Reshaping a minibinder against a Brochothrix campestris RNase III domain

The starting design is a helical minibinder of 94 residues that lays its first helix across the helices of its target, an RNase III domain-containing protein from Brochothrix campestris. Every structure and outcome here is computed, and none is measured.

Target sequence: MHTTATHYVSAKAQDRILKHWLETEALTAFEVTIVNRGRNAKSKTIRKNTDLMTYRYSTAFEALIGYLYLTDETDRLNELMNAALAFHDAALEGGK

Starting design: SEREERRILLRALMLLDGIAGYAIHMPDDIDADEVAKAIAEVIKEVLKELGRRAAPEKAREIKALIKERLREIREDLIDSGLEEEARRLEERLQ

Co-folded model of the target and the binder:
Amino acid sequence: MHTTATHYVSAKAQDRILKHWLETEALTAFEVTIVNRGRNAKSKTIRKNTDLMTYRYSTAFEALIGYLYLTDETDRLNELMNAALAFHDAALEGGK
Amino acid sequence: SEREERRILLRALMLLDGIAGYAIHMPDDIDADEVAKAIAEVIKEVLKELGRRAAPEKAREIKALIKERLREIREDLIDSGLEEEARRLEERLQ
């Protein structure tokens, strides 16, 4: 059964993906500024025992994806989303 | 295929979470009309891809997951003071 797809969009997964991109310098300088705006955005109430650093990175990931979609940066958006999907696929296979 | 179906779901969730997150955390950059249009366009494209690429049973499962996520997004919009955006999203969920 293919019951675990929603786990890929958890705050933890977004945290890992964004950290990977920052570590590998996969983002342009301007994209990094968008990420930093998302990390510095006014925090809404953390509803569960979500780690604060994981929360900050998940909102930064959302800000970057949202920015690229809303500004019609379609090619770049698809490039990053395809990389995120490949990262998730590799993590699943690497579990062995 | 299972991989294609999973990628349709994950892509949809990334885009929807991204639009909402941008609106919540950068509200000066986008208004309610822009948010509503963007969400509607993502849903339209996802439904098209599901009809083309997913088995009917999986398409129903993915649609249900997306709808559940949209209800969570609506709650996040309300909690963040974006009530007009939430209202427009609720109309689409009807």

Binder Arg3, Arg6 and Arg7 form salt bridges with target Asp89. Further along the helix, Met14 rests against target Phe61, Met81 and Leu85, and Tyr22 against target Gly66, Tyr67 and Leu70. Each variant changes binder residues in the running best, initially this design.

Is Gly18 to Lys, in the first helix, a favourable change? No, it is predicted to be strongly unfavourable. Glycine only grazes target Glu62 and Gly66, and with lysine the binder cannot be placed reliably. A long side chain probably lacks room here, even with an opposite charge nearby.

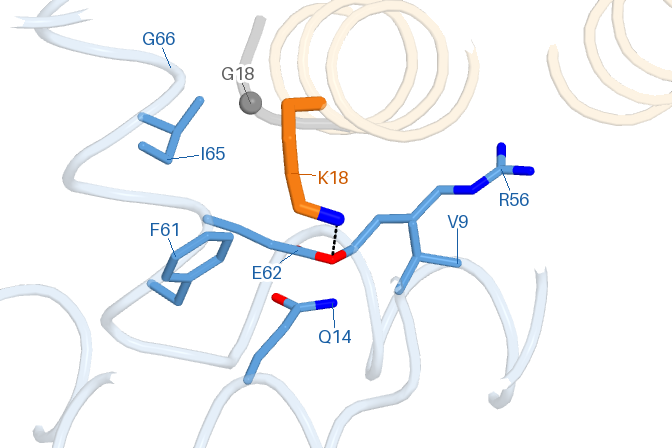
Gly18 to Lys, with the old side chain gray, the new one orange and target residues, including Glu62 and Gly66, blue. Each close-up shows one of several predicted models, with close polar atoms joined by dashes; the description keeps to bonds found in a majority of the models.

How do Gly18 to Arg and, in the following loop, Met26 to Glu affect affinity? They are expected to lower it sharply. Again no dependable binding arrangement emerges. Crowding at position 18 would fit both variants, although the glutamate may share the blame.

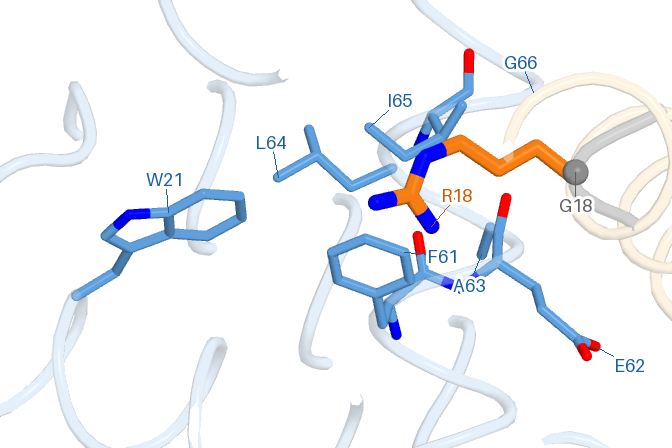
Gly18 to Arg, laid onto the earlier design's pose, near target Glu62, Ile65 and Gly66.

Does Met26 to Phe help, hurt or do neither? Neither, by prediction. Methionine touches target Arg37 and Ala63; the ring keeps Arg37 and trades Ala63 for target Ile34. Elsewhere, binder Asp76 gains a salt bridge to target Arg47, with no net benefit.

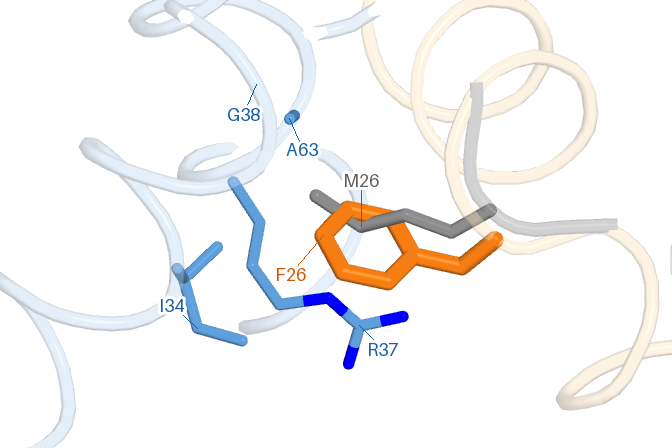
Met26 to Phe beside target Ile34, Arg37 and Ala63.

Would Arg7 to His, early in the first helix, favour binding? It is modelled as neutral. Histidine stays against target Leu85 and replaces the salt bridge to target Asp89 with a hydrogen bond, while the binder shifts position. This particular charge pair seems dispensable.

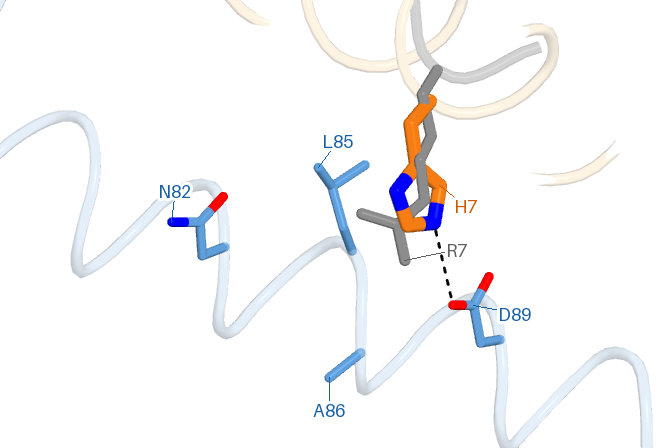
Arg7 to His beside target Leu85 and Asp89.

What happens to affinity with Tyr22 to Asp and, in the second helix, Val42 to Glu? Predicted affinity falls. Aspartate keeps target Leu70 but loses Gly66 and Tyr67, and glutamate only brushes target Tyr69, where valine sat snugly. Charges probably suit this largely nonpolar patch poorly, though the two effects cannot be separated.

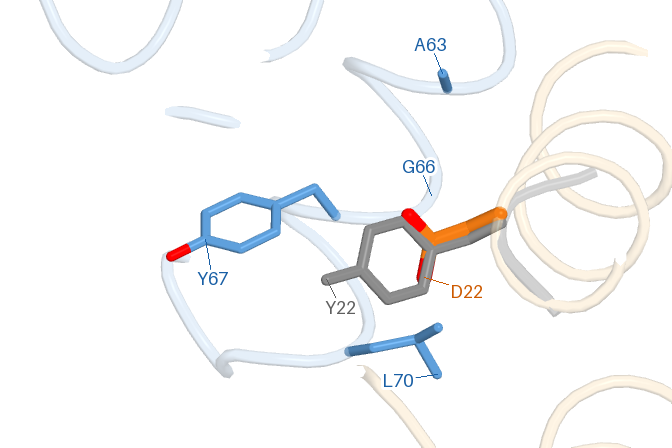
Tyr22 to Asp near target Gly66, Tyr67 and Leu70.

How would you rate Arg6 to Lys with Arg7 to Val? The pair is computed to be neutral. Lysine preserves the salt bridge to target Asp89 but lets go of Leu92, while valine keeps target Leu85 and forfeits its own bridge. Binder Leu10 also picks up target Ala5.

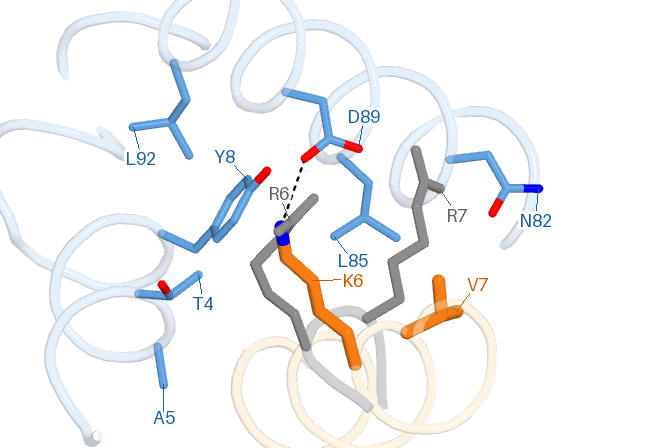
Arg6 to Lys and Arg7 to Val near target Leu85, Asp89 and Leu92.

Are Leu9 to Met and Leu13 to Tyr, both in the first helix, favourable? They are predicted to be neither favourable nor harmful. Neither leucine has a consistent target partner. Methionine reaches target Ala5 and tyrosine skims Ala5 and Val9, perhaps too lightly to matter.

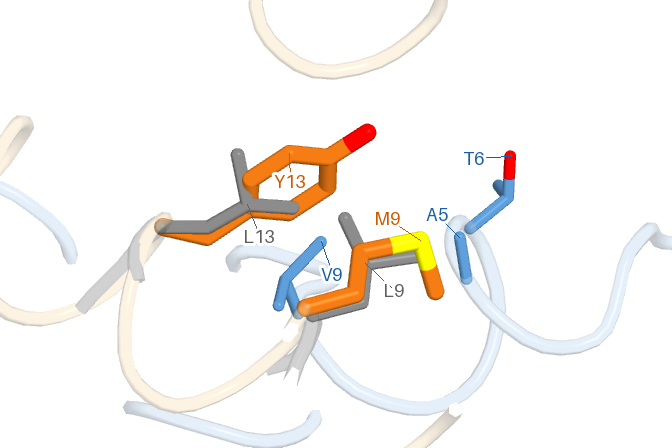
Leu9 to Met and Leu13 to Tyr near target Ala5, Thr6 and Val9.

How does Arg6 to Asn affect affinity? It is expected to leave it about the same. The shorter, uncharged side chain gives up target Asp89 and Leu92, while binder His25 gains target Ser43. The neighbouring arginines may be enough to satisfy Asp89.

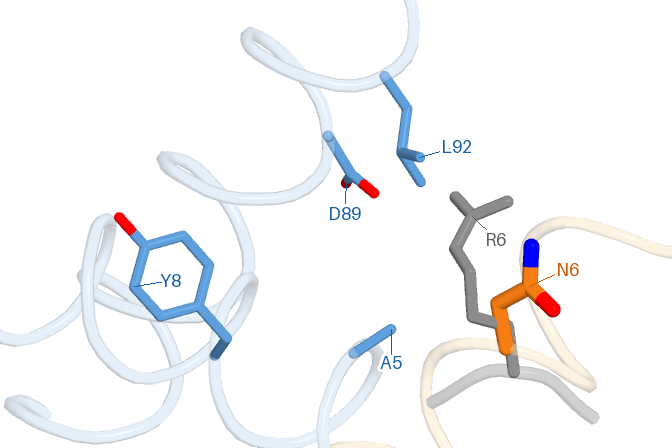
Arg6 to Asn near target Asp89 and Leu92.

Is Asp76 to Asn, in the third helix, helpful, harmful or neutral? The prediction is neutral. Neither side chain holds a lasting contact with the target, so removing the charge appears to cost little. The starting design remains the running best.

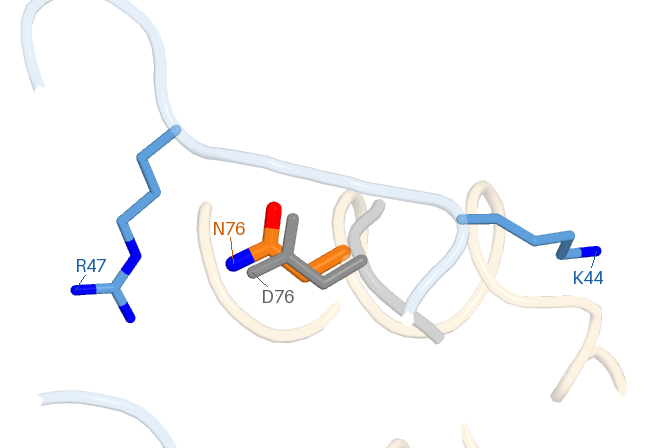
Asp76 to Asn near target Lys44 and Arg47.

Could you say whether Met14 to Phe, with Leu65 to Met in the third helix, is favourable? Yes, predicted binding improves, and both changes enter the running best. Phenylalanine keeps target Phe61, Met81 and Leu85 and adds Ala13, Gln14 and Ile17, suggesting that the broad ring fills this mostly hydrophobic pocket more fully. Met65 reaches target Thr6, where leucine had no regular contact. Binder Asp17 and Arg69 also gain hydrogen bonds to target Gln14 and His7, respectively. Neither change can be credited alone.

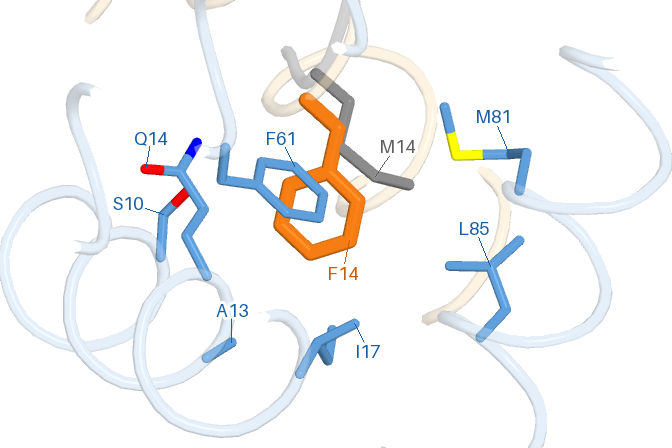
Met14 to Phe among target Ala13, Gln14, Ile17, Phe61, Met81 and Leu85.

What does Asp29 to Glu, in the loop, do to affinity? Modelled affinity hardly moves. In the running best, Asp29 has no firm partner, and the longer glutamate forms a salt bridge with target Arg37. Binder Arg69, however, loses its hydrogen bond to target His7, which may offset the gain.

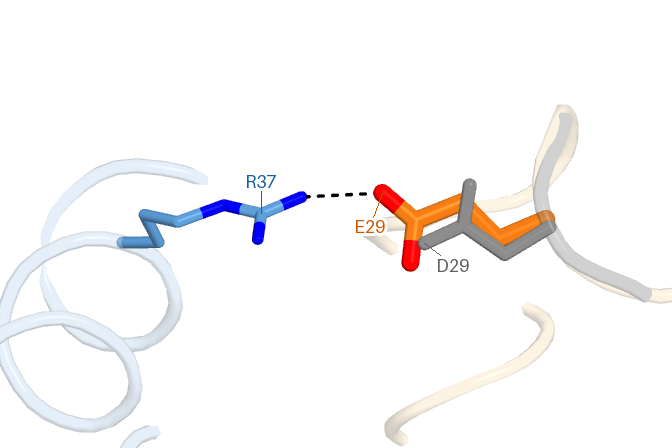
Asp29 to Glu beside target Arg37.

Do Phe14 to Asp and Tyr22 to Leu help, hurt or do neither? They are predicted to hurt badly. Aspartate hydrogen bonds to target Gln14 and still meets Phe61 and Met81, but loses Ala13, Ile17 and Leu85. Leucine touches target Ala63 instead of Gly66, Tyr67 and Leu70. Burying a charge while removing both rings is the likely cost.

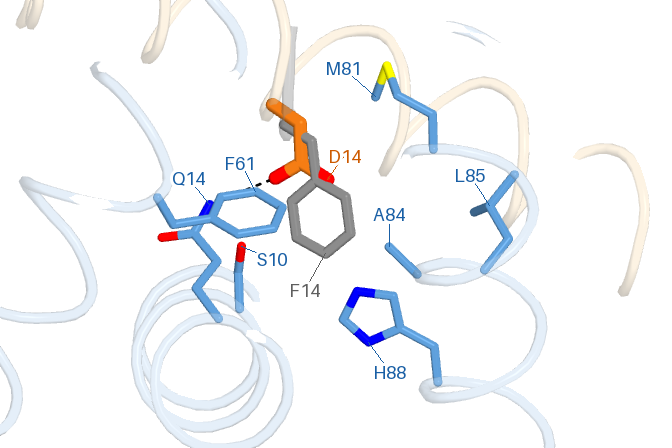
Phe14 to Asp among target Gln14, Phe61 and Met81.

Is Phe14 to Leu favourable when paired with Glu68 to Phe in the third helix? No, computed binding worsens. Leucine keeps target Phe61 and Met81 and finds Val9, but drops Ala13, Gln14, Ile17 and Leu85. Position 68 moves from target Thr4 to His2, and binder Asp17 and Arg69 lose their hydrogen bonds. Leucine may be too small for the pocket, though Phe68 could also contribute.

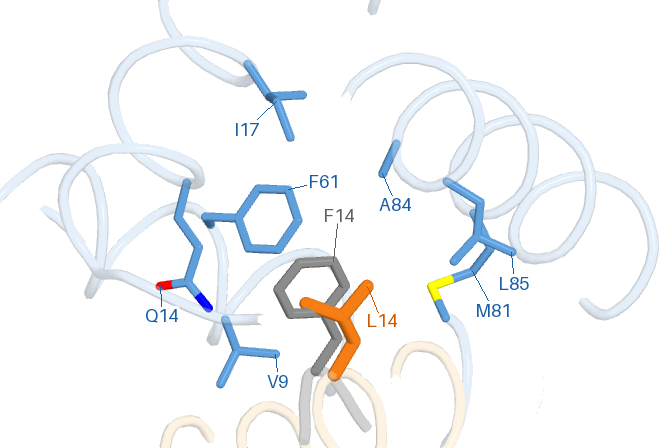
Phe14 to Leu among target Val9, Phe61 and Met81.

How does Glu34 to Arg, in the second helix, affect affinity? It is predicted to raise it, and Arg34 joins the running best. Glutamate has no settled contact, whereas arginine forms a salt bridge with target Asp72, hydrogen bonds to the backbone of target Tyr69 and lies against Leu70. Its length and positive tip apparently suit this mixed surface. Elsewhere, binder Ser80 gains a backbone hydrogen bond with target Lys44, and binder Asp17 loses its bond to target Gln14.

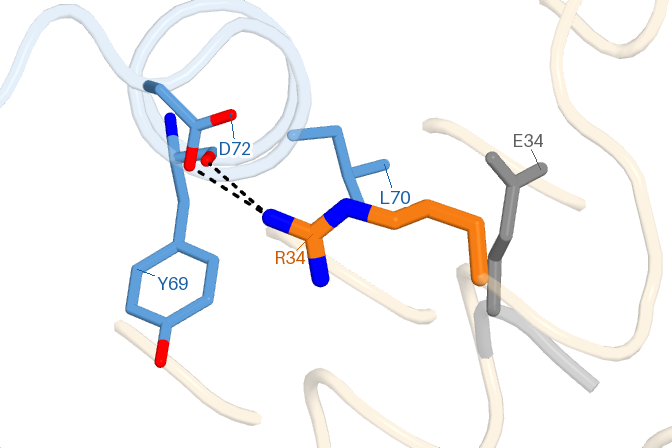
Glu34 to Arg beside target Tyr69, Leu70 and Asp72.

How would you rate Leu15 to Asn, in the first helix? It is modelled as neutral. Leucine touches target Leu77 and Met81, while asparagine turns to target Tyr69. Binder Arg11 switches its hydrogen bond from target Asn78 to Asn82, binder Asp17 regains target Gln14, and binder Asp76 and Ser80 lose their polar links. These exchanges may roughly cancel.

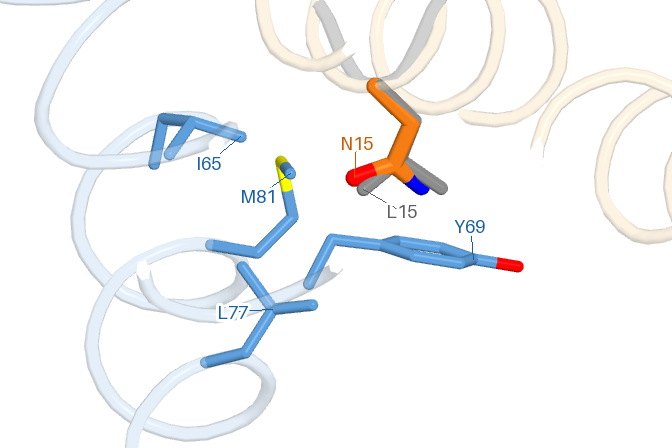
Leu15 to Asn near target Tyr69, Leu77 and Met81.

Would Tyr22 to Phe, with Ala38 to Met in the second helix, favour binding? No, the prediction is unfavourable. Phenylalanine keeps all of tyrosine's partners, and methionine adds target Leu70 to alanine's contact with Tyr69. Yet binder Arg34 loses its hold on target Tyr69, Leu70 and Asp72. The bulkier Met38 may displace it, although neither change is tested alone.

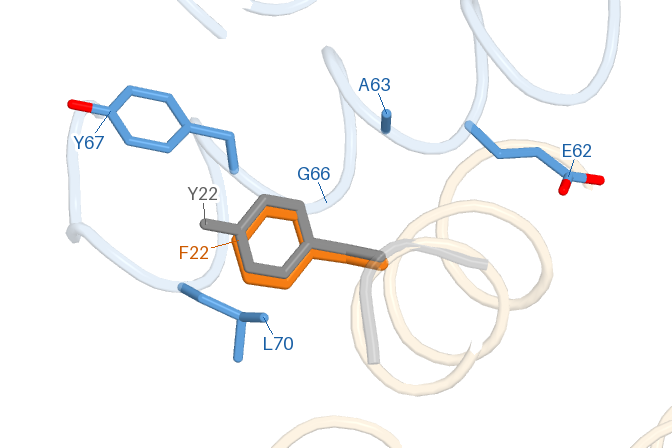
Tyr22 to Phe against target Ala63, Gly66, Tyr67 and Leu70.

What do Leu15 to Phe and Asp76 to Glu do to affinity? Expected affinity stays about level. The ring adds target Ile65 and Tyr69 to Leu77 and Met81, but glutamate loses the salt bridge that Asp76 now makes with target Arg47. Binder Glu41 and Ser80 also lose hydrogen bonds while Asp17 regains one, so extra packing may be balanced by polar losses.

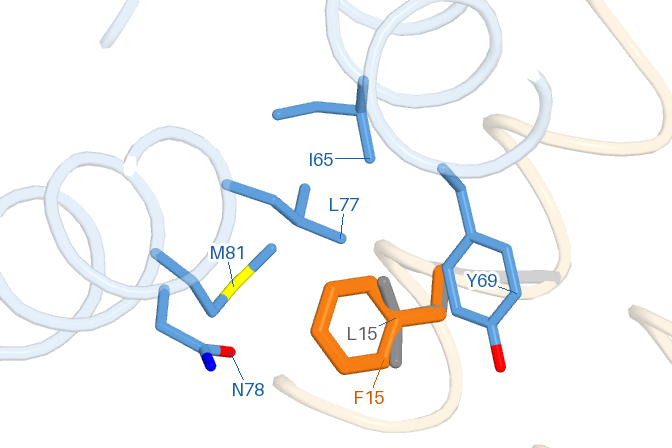
Leu15 to Phe among target Ile65, Tyr69, Leu77 and Met81.

Are Phe14 to Met and, in the third helix, Arg69 to His helpful, harmful or neutral? They are predicted to be harmful. Methionine keeps target Phe61, Met81 and Leu85 and adds Ala84, but loses Ala13, Gln14 and Ile17. Histidine gives up arginine's contact with target His7, and binder Arg34 and Ser80 lose hydrogen bonds. Either change could be responsible.

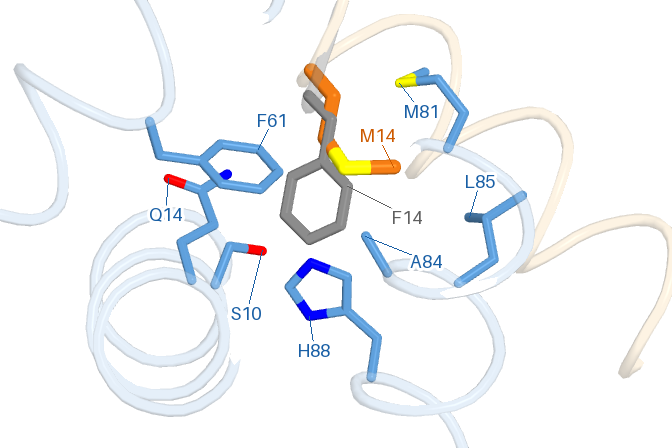
Phe14 to Met among target Phe61, Met81, Ala84 and Leu85.

The overall best design carries Met14 to Phe, Glu34 to Arg and Leu65 to Met. It is predicted to bind far better than the start, with a confidently modelled interface.

Final design: SEREERRILLRALFLLDGIAGYAIHMPDDIDADRVAKAIAEVIKEVLKELGRRAAPEKAREIKAMIKERLREIREDLIDSGLEEEARRLEERLQ

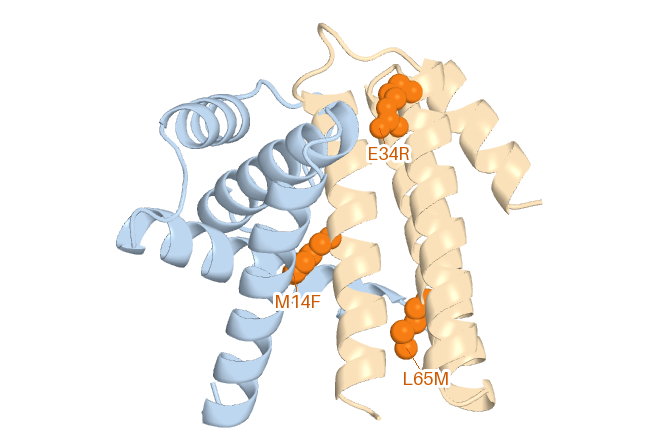
The whole final complex, with the target pale blue, the binder pale orange and side chains that differ from the start as orange spheres.

The predictions favour a binder with two aromatic anchors on its first helix: Phe14 in the pocket around target Ile17, Phe61, Met81 and Leu85, and Tyr22 over target Gly66, Tyr67 and Leu70. The evidence for both comes from paired changes, as does that for nonpolar Val42 and Met65, and for binder Arg69 against target His7. The clearest single gain is a long, positive side chain at binder position 34, reaching target Asp72. Binder positions 6, 7 and 15 tolerate the substitutions tried, and extra contacts alone do not ensure improvement.

The predictions also favour keeping glycine at binder position 18 over a long, charged side chain. They argue against acidic residues at binder positions 14, 22 and 42, against smaller replacements for Phe14 and, more tentatively, against bulk at position 38 that could crowd Arg34.